# Reshaping a nanobody's interface with a bacterial isomerase

The starting design was a nanobody modelled against a largely helical patch of 5-carboxymethyl-2-hydroxymuconate isomerase from Pseudoalteromonas. The structures and binding outcomes here are all predictions, with no measurements behind them.

Target sequence: MPHIIIEHSPTLQIDASELLSSVHQSVIDSTLFDITTIKTRLIEYQACLLGDGKKDFVHVQIHLLEGRTQAQKQILSELVLARLQHVLSDSVSLSVHPYDLDPTIYRKN

Starting nanobody: QLQLVESGGGLVQAGGSMRLSCAASRNVKFIYSGWHRQAPGKQRELVAKIFVDLPFYADSVKGRFTISRDNTKNTVYLQMNSLKVEDTAVYYCAALLGGDYEEYWGQGTQVTVSS

The two are predicted to dock like this:
């Protein structure tokens, strides 16, 4: 059951559906989740400033139910980062972070 | 249990080519596979790895080495071209298995590049 949130700068040069499907596939490749439960979305910010002066960023948040190990979450981040590095220029600032959700308060239909 | 077996190492002259192979003892799916190397008196370093189908290389080998995978043979290859004396090292295969999320290592194969 992961919710995947792709955040990026307004000037990013990539087709939105290519970015979306690339990240979605990398989460599938982790083998950590039932494929039918993966929900991936993208948000483009109106403006950004980066401290190192780069023009563009992509940040991926992965919200998953608590229970995966530290090693599993680290590899998940590396898989997503690897895919981003292959589809985006070296000039784009990239980062990925997983977040555990408390299953006792999470609700869905 | 699962074993990774390297082969293809040996002696080669500078400027030459060599292909290393790493075969898994059973048919398994890896999250990643790759090659590390350790020269005498140096720390082990990553040479190349492949995340599913996405290759990555150390800067020192880009353009000279190519990692590839044959899923039908359960084998990862490292094609090494334009070899240099500084490429001399023991080369180790490593892989992360998806099912248990454990990292496995081979025993290593010696590559010696002579001038």
């Amino acid at each position: 059951m992961p919710h995947i949130i792709i955040e990026h700068s307004p000037t990013l040069q990539i087709d939105a559906s290519e970015l979306l499907s690339s990240v979605h596939q990398s989460v599938i490749d982790s083998t950590l989740f039932d494929i039918t439960t993966i929900k991936t979305r993208l948000i483009e910010y109106q403006a950004c400033l980066l401290g190192d002066g780069k023009k563009d960023f992509v940040h991926v948040q992965i919200h998953l139910l608590e229970g995966r190990t530290q090693a599993q979450k680290q590899i998940l981040s590396e898989l997503v980062l690897a895919r981003l590095q292959h589809v985006l220029s070296d000039s784009v600032s990239l980062s990925v972070h997983p977040y555990d959700l408390d299953p006792t308060i999470y609700r869905k239909n | 249990q699962l074993q990774l077996v390297e082969s293809g190492g040996g002696l080669v002259q500078a400027g030459g080519s060599m292909r290393l192979s790493c075969a898994a003892s059973r048919n398994v799916k890896f999250i990643y596979s790759g090659w590390h190397r350790q020269a005498p008196g140096k720390q082990r370093e990553l040479v190349a790895k492949i995340f599913v189908d996405l290759p990555f290389y150390a800067d020192s080998v880009k353009g000279r080495f190519t990692i590839s995978r044959d899923n039908t043979k359960n084998t990862v290859y490292l094609q090494m071209n334009s070899l240099k004396v500084e490429d001399t090292a023991v080369y180790y295969c490593a892989a992360l298995l998806g099912g248990d999320y454990e990292e496995y290592w081979g025993q290593g194969t010696q590559v010696t590049v002579s001038s």

Residues are numbered sequentially along each chain, without an antibody scheme.

The nanobody's CDR2 lay along a target helix, with Phe51, Leu54, Pro55 and Phe56 covering the stretch from Glu78 to His86 and Asp53 forming a salt bridge to Arg83. Val52 met target Asp29, while Ile31 of CDR1 spanned target Ser30 and Leu79. In CDR3, Leu96 rested on target Ile75. Tyr101 hydrogen-bonded to the backbone of target Ser30 and lay against Leu32, Gln72 and Ile75.

## 1. Gly98→Ala

With Gly98→Ala in CDR3, the variant scored above the starting design and became the running best. Both glycine and alanine only grazed target Thr31, so the contacts did not explain the gain. Alanine may have helped by restricting the loop's flexibility.

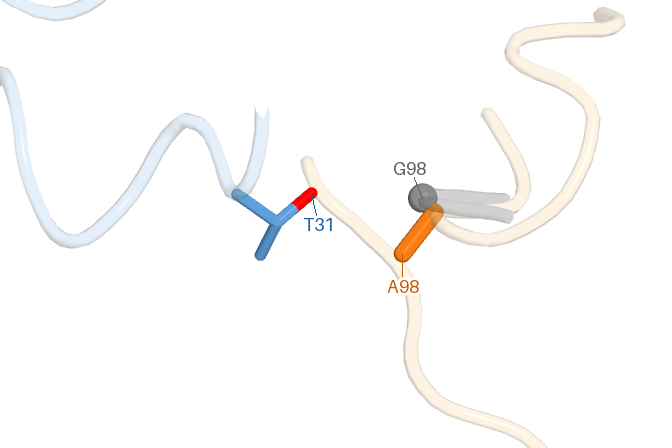
Gly98→Ala beside target Thr31, with the old side chain gray, the new one orange and the target blue. Each close-up shows one of several predicted models, with close polar atoms joined by dashes; the text goes by what most predictions agree on, which may be fewer bonds.

## 2. Tyr32→Trp and Pro55→Gln

Pairing Tyr32→Trp in CDR1 with Pro55→Gln in CDR2 was expected to reduce affinity sharply, and neither was kept. Tyr32 had leaned on target Ile75, and Pro55 had only brushed His86. The variant could not be placed reliably. A bulkier ring or the loss of proline's backbone constraint could have been responsible.

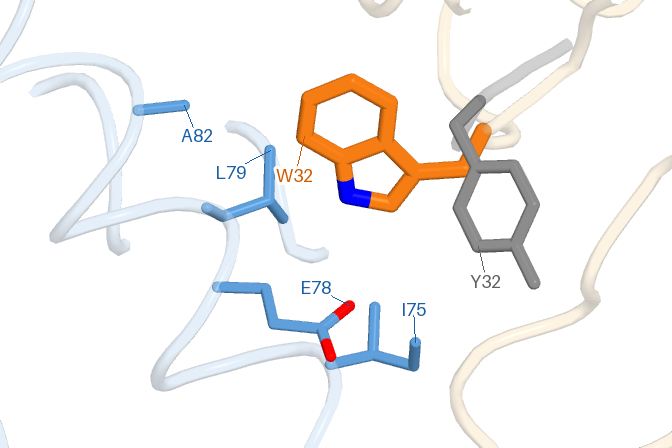
Tyr32→Trp, laid onto the earlier pose, with target Ile75, Glu78, Leu79 and Ala82.

## 3. Leu54→Ser and Tyr101→Thr

The variant carrying Leu54→Ser in CDR2 and Tyr101→Thr in CDR3 scored far below the running best and was dropped. Its binding mode was uncertain. Leu54 had covered target Ala82, Arg83 and His86, while Tyr101 had reached the Ser30 backbone. Short polar side chains probably could not fill those spaces, though the two effects were not separated.

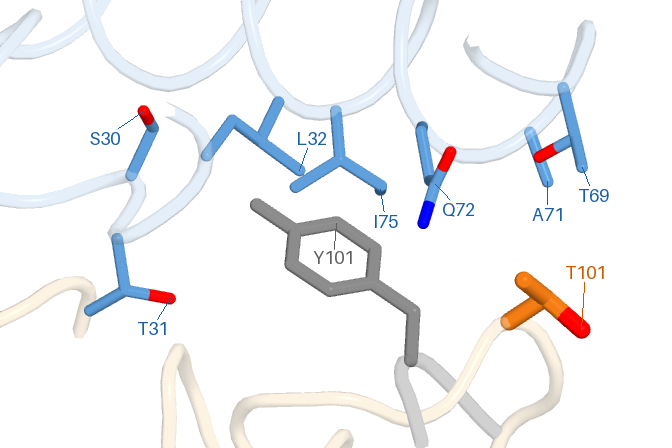
Tyr101→Thr, laid onto the earlier pose, with target residues including Ser30, Leu32, Gln72 and Ile75.

## 4. Ile31→Leu and Ala98→Ser

Together, Ile31→Leu in CDR1 and Ala98→Ser in CDR3 were expected to hurt badly, so the running best stood. Leu31 kept the contact with target Ser30 but lost Leu79, while Ser98 skimmed Thr31 as alanine had. Leucine's different branching may have fitted less well, but so small a contact change hardly accounted for the size of the drop.

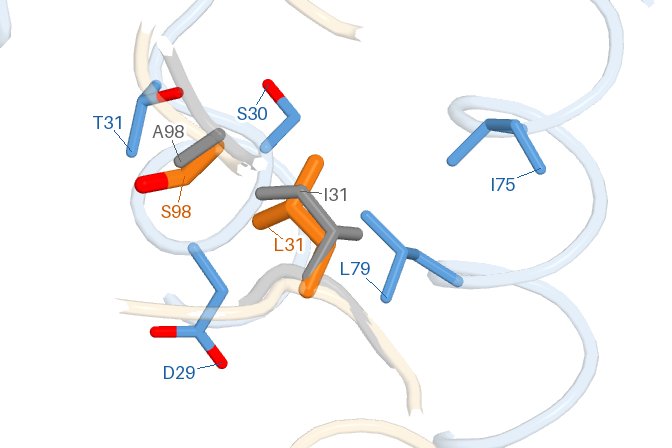
Ile31→Leu and Ala98→Ser with target Asp29, Ser30, Thr31, Ile75 and Leu79.

## 5. Gly99→Tyr and Asp100→Thr

With Gly99→Tyr and Asp100→Thr in CDR3, the nanobody was predicted to bind more tightly, and both were carried forward. Neither original residue had held a stable contact. Tyr99 now lay against target Thr31 and made a backbone hydrogen bond to it, and binder Tyr101 gained packing against target Ser30. Thr100 remained unengaged. The new ring was a plausible source of the gain, although removing a charge might also have mattered.

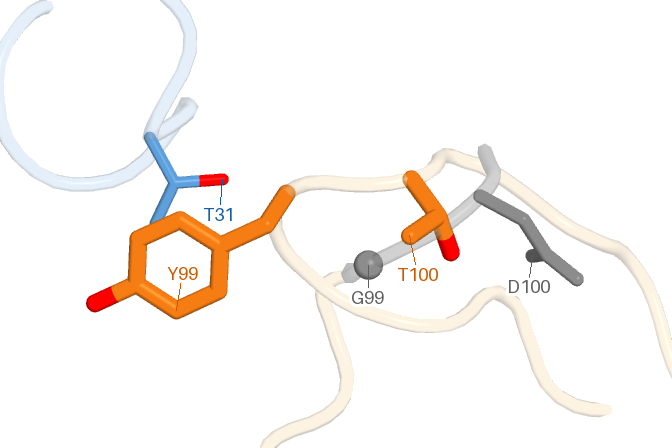
Gly99→Tyr and Asp100→Thr with target Thr31.

## 6. Asp53→Glu and Tyr101→Gln

Combining Asp53→Glu in CDR2 with Tyr101→Gln in CDR3 gave a variant that scored far below the running best and was discarded. No dependable arrangement emerged. Glutamate retained the charge that had paired with target Arg83, but on a longer arm. Glutamine could still form hydrogen bonds, yet lacked the ring that had met target Leu32 and Ile75. Either change could have spoiled the fit.

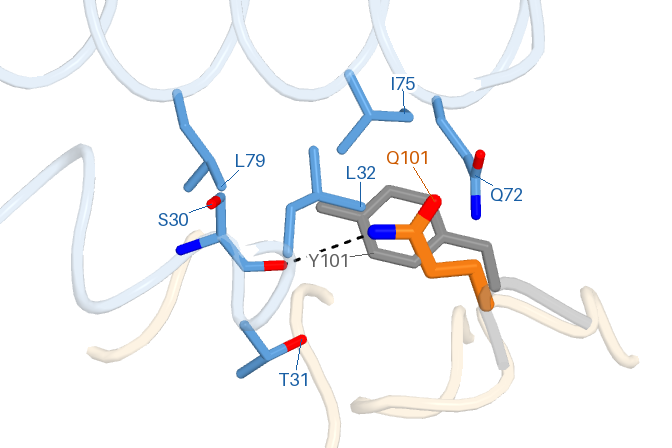
Tyr101→Gln with target Ser30, Thr31, Leu32, Gln72, Ile75 and Leu79.

## 7. Val28→Ala

Val28→Ala in CDR1 left predicted affinity about the same and was not adopted. Neither side chain engaged the target consistently, which fitted a position outside the interface.

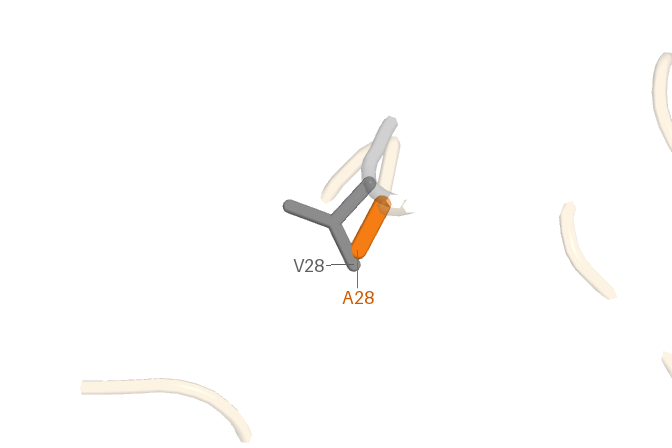
Val28→Ala, with no target residue near enough to be drawn.

## 8. Tyr99→Gly

The CDR3 reversion Tyr99→Gly was expected to reduce affinity, so tyrosine stayed. Glycine preserved the backbone hydrogen bond to target Thr31 but lost the packing against it. Because Thr100 was unchanged, this comparison showed that tyrosine itself contributed, probably by covering that part of the target loop.

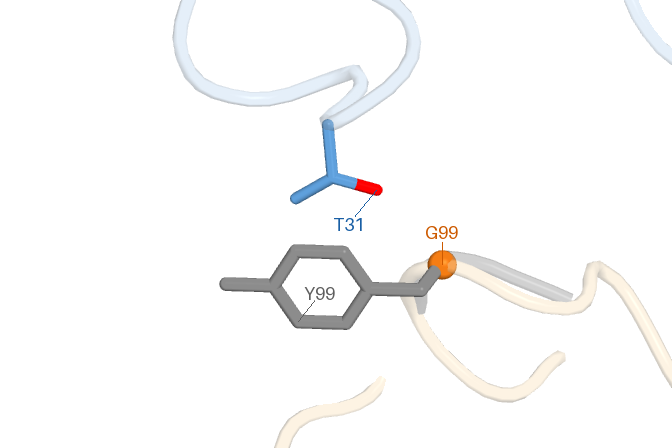
Tyr99→Gly beside target Thr31.

## 9. Leu96→Ala

After Leu96→Ala in CDR3, the nanobody was predicted to bind more weakly, and leucine was retained. Alanine scarcely reached target Ile75, where leucine had supplied an aliphatic partner. A backbone hydrogen bond appeared between binder Thr100 and target Gln72, but apparently did not repay the lost hydrophobic contact.

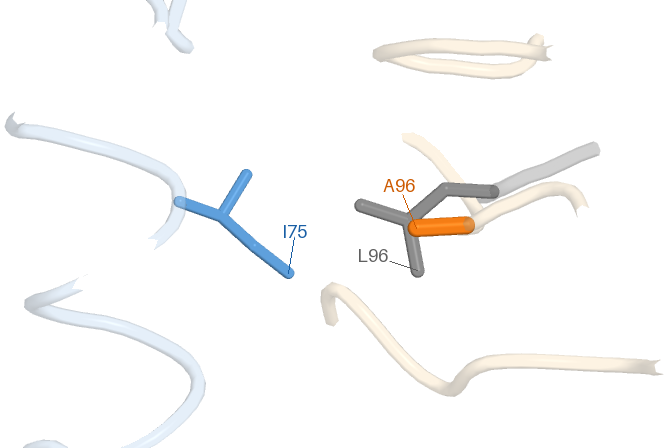
Leu96→Ala beside target Ile75.

## 10. Ser33→Thr and Phe51→Leu

Ser33→Thr in CDR1 and Phe51→Leu in CDR2 were together expected to enhance affinity, and both entered the running best. Position 33 had no lasting target contact before or after. Leu51 met target Glu78 and Leu79, as phenylalanine had.

Nearby, target Leu79 gained binder Val52 as a partner and lost Ile31, while Tyr101 gave up its packing against target Ser30 but kept the hydrogen bond. The smaller leucine may have let CDR2 settle differently, though neither substitution was tested alone.

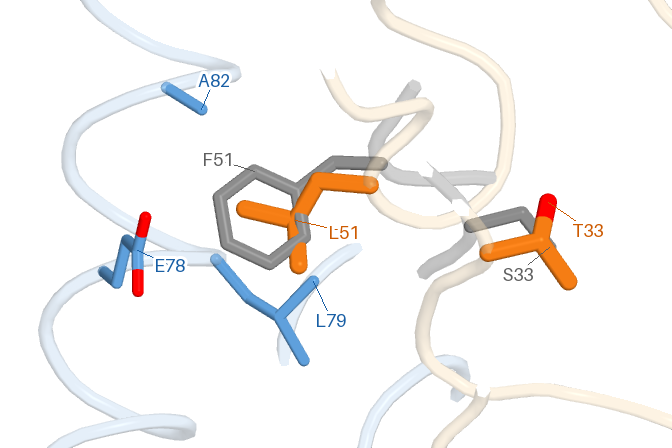
Phe51→Leu and Ser33→Thr with target Glu78, Leu79 and Ala82.

## 11. Val52→Trp

The CDR2 variant Val52→Trp scored far below the running best and was set aside. Valine had fitted against target Asp29 and Leu79, whereas tryptophan left the complex without a trustworthy geometry. The indole was probably too large for that space.

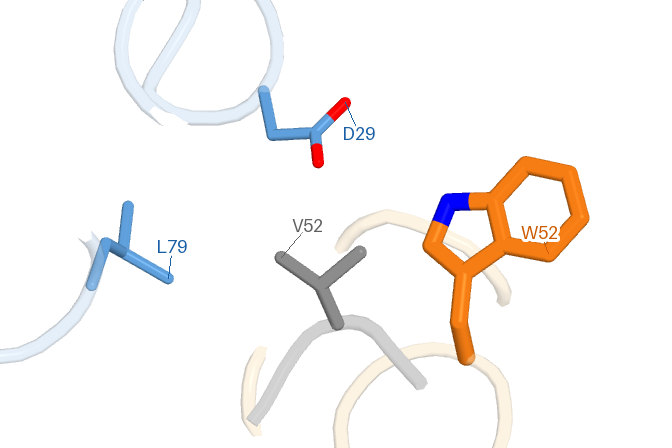
Val52→Trp, laid onto the earlier pose, with target Asp29 and Leu79.

## 12. Asp53→Arg

With Asp53→Arg in CDR2, the nanobody was predicted to bind far more weakly, so aspartate remained. The salt bridge to target Arg83 vanished, and the new arginine found no stable partner. Binder Leu54 also lost its contact with Arg83. Repulsion between like charges plausibly added to the cost of breaking the ion pair.

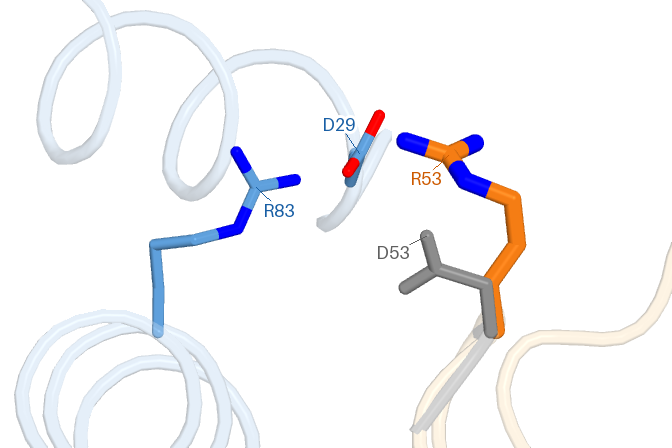
Asp53→Arg with target Asp29 and Arg83.

## 13. Phe56→His and Tyr101→Met

Phe56→His in CDR2, made alongside Tyr101→Met in CDR3, was expected to hurt severely, and the pair was rejected. The variant's position on the target was unresolved. Histidine put a more polar ring where phenylalanine had met target Ala82. Methionine was hydrophobic but lacked tyrosine's flat ring and a hydroxyl to offer the Ser30 backbone. The loss could not be assigned to either alone.

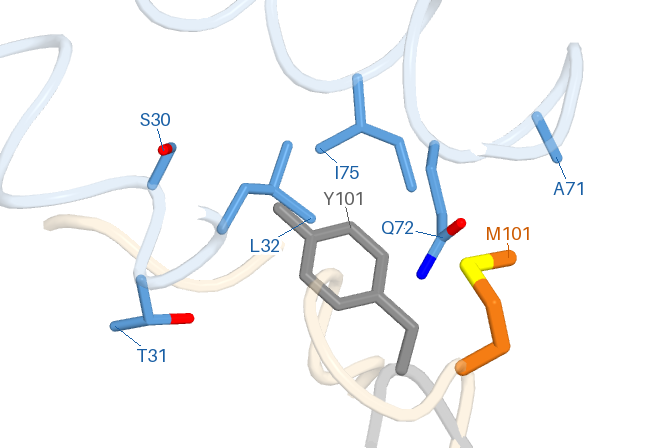
Tyr101→Met with target Ser30, Thr31, Leu32, Ala71, Gln72 and Ile75.

## 14. Asp53→Trp

Asp53→Trp in CDR2 scored below the running best and was not kept. Tryptophan lay against target Arg83 and His86, but the salt bridge was gone and binder Leu54 again parted from Arg83. The penalty was smaller than with arginine, suggesting that neutral packing was better tolerated than a positive charge, while the acid suited this site best.

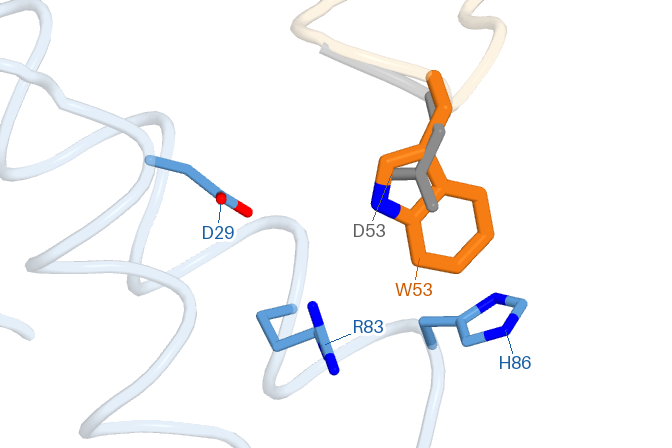
Asp53→Trp with target Asp29, Arg83 and His86.

## 15. Phe56→Ile

The variant with Phe56→Ile in CDR2 was predicted to bind more tightly and became the running best. Phenylalanine had rested against target Ala82, which isoleucine met only glancingly, so the contacts offered no clear explanation. A smaller, β-branched residue may have suited the local backbone better.

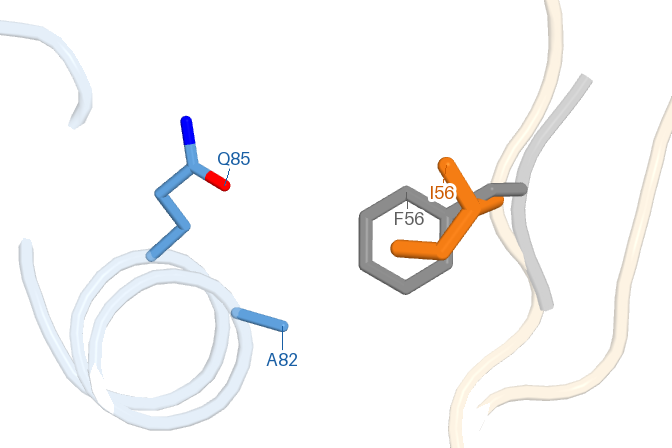
Phe56→Ile with target Ala82 and Gln85.

## 16. Ala98→His and Tyr101→Leu

The CDR3 substitutions Ala98→His and Tyr101→Leu were expected to reduce affinity greatly, and neither was retained. The nanobody could not be positioned with any certainty. Ala98 had by now settled against target Thr31, where histidine may have been crowded. Leucine, meanwhile, could not reproduce tyrosine's hydrogen bond to target Ser30. Both could have contributed.

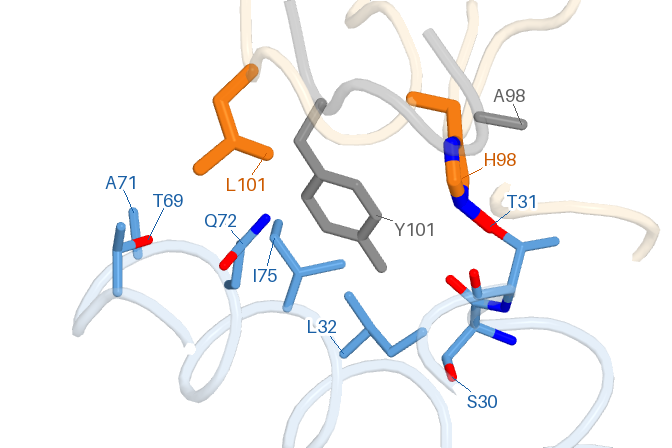
Tyr101→Leu and Ala98→His with target residues including Ser30, Thr31, Leu32, Gln72 and Ile75.

## 17. Ile31→Arg

Ile31→Arg in CDR1 scored far below the running best, which stayed unchanged. Isoleucine had sat against target Ser30, and with arginine no convincing binding mode was found. A long, charged side chain was probably hard to accommodate where a compact nonpolar one had fitted.

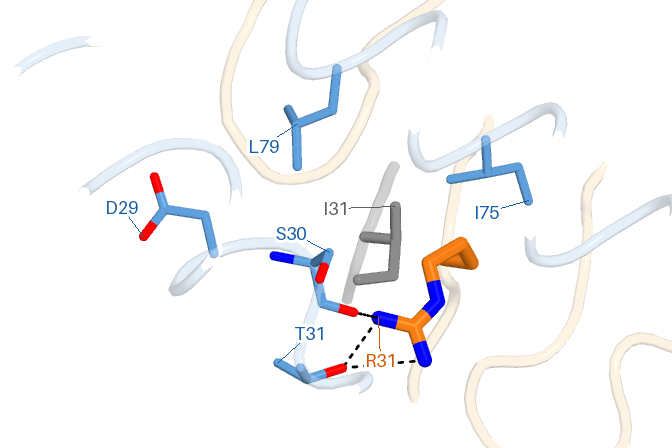
Ile31→Arg with target Asp29, Ser30, Thr31, Ile75 and Leu79.

## The final design and what the target wants

The overall best was variant 15, which scored far above the start and had a confidently predicted interface. It carried Ser33→Thr, Phe51→Leu, Phe56→Ile, Gly98→Ala, Gly99→Tyr and Asp100→Thr.

Final nanobody: QLQLVESGGGLVQAGGSMRLSCAASRNVKFIYTGWHRQAPGKQRELVAKILVDLPIYADSVKGRFTISRDNTKNTVYLQMNSLKVEDTAVYYCAALLAYTYEEYWGQGTQVTVSS

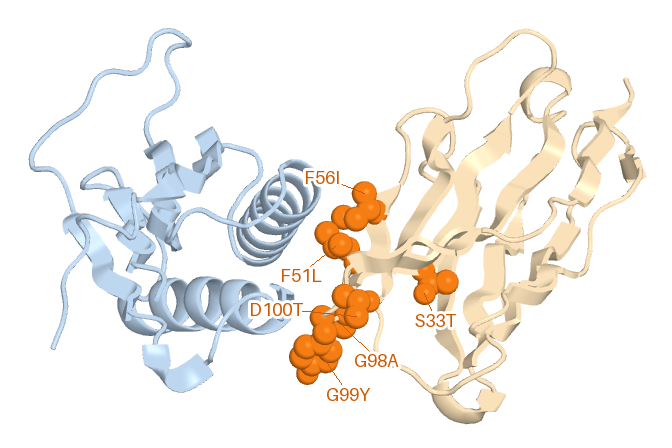
The final complex, with the target pale blue, the binder pale orange and the side chains that differ from the start as orange spheres.

Along the target's helices, the predictions favored moderately sized aliphatic side chains on the binder: Ile31 at Ser30, Leu51 and Val52 around Leu79, Leu54 across Ala82, Arg83 and His86, and Leu96 joining Tyr32 at Ile75. Isoleucine was preferred to phenylalanine at position 56. Complementary charges accompanied this packing, with binder Asp53 opposite target Arg83. The final model also paired binder Lys49 with target Glu78, though that bridge was never tested.

At the target's Thr31–Leu32 loop, the predictions favored alanine at binder position 98 and tyrosines at 99 and 101. Every variant lacking Tyr101 fared far worse, but each carried a second substitution, so its importance remained an inference. The changes to avoid, as modelled, were great bulk at 52, arginine at 31, loss or especially reversal of the charge at 53, and trimming the side chains at 96 or 99.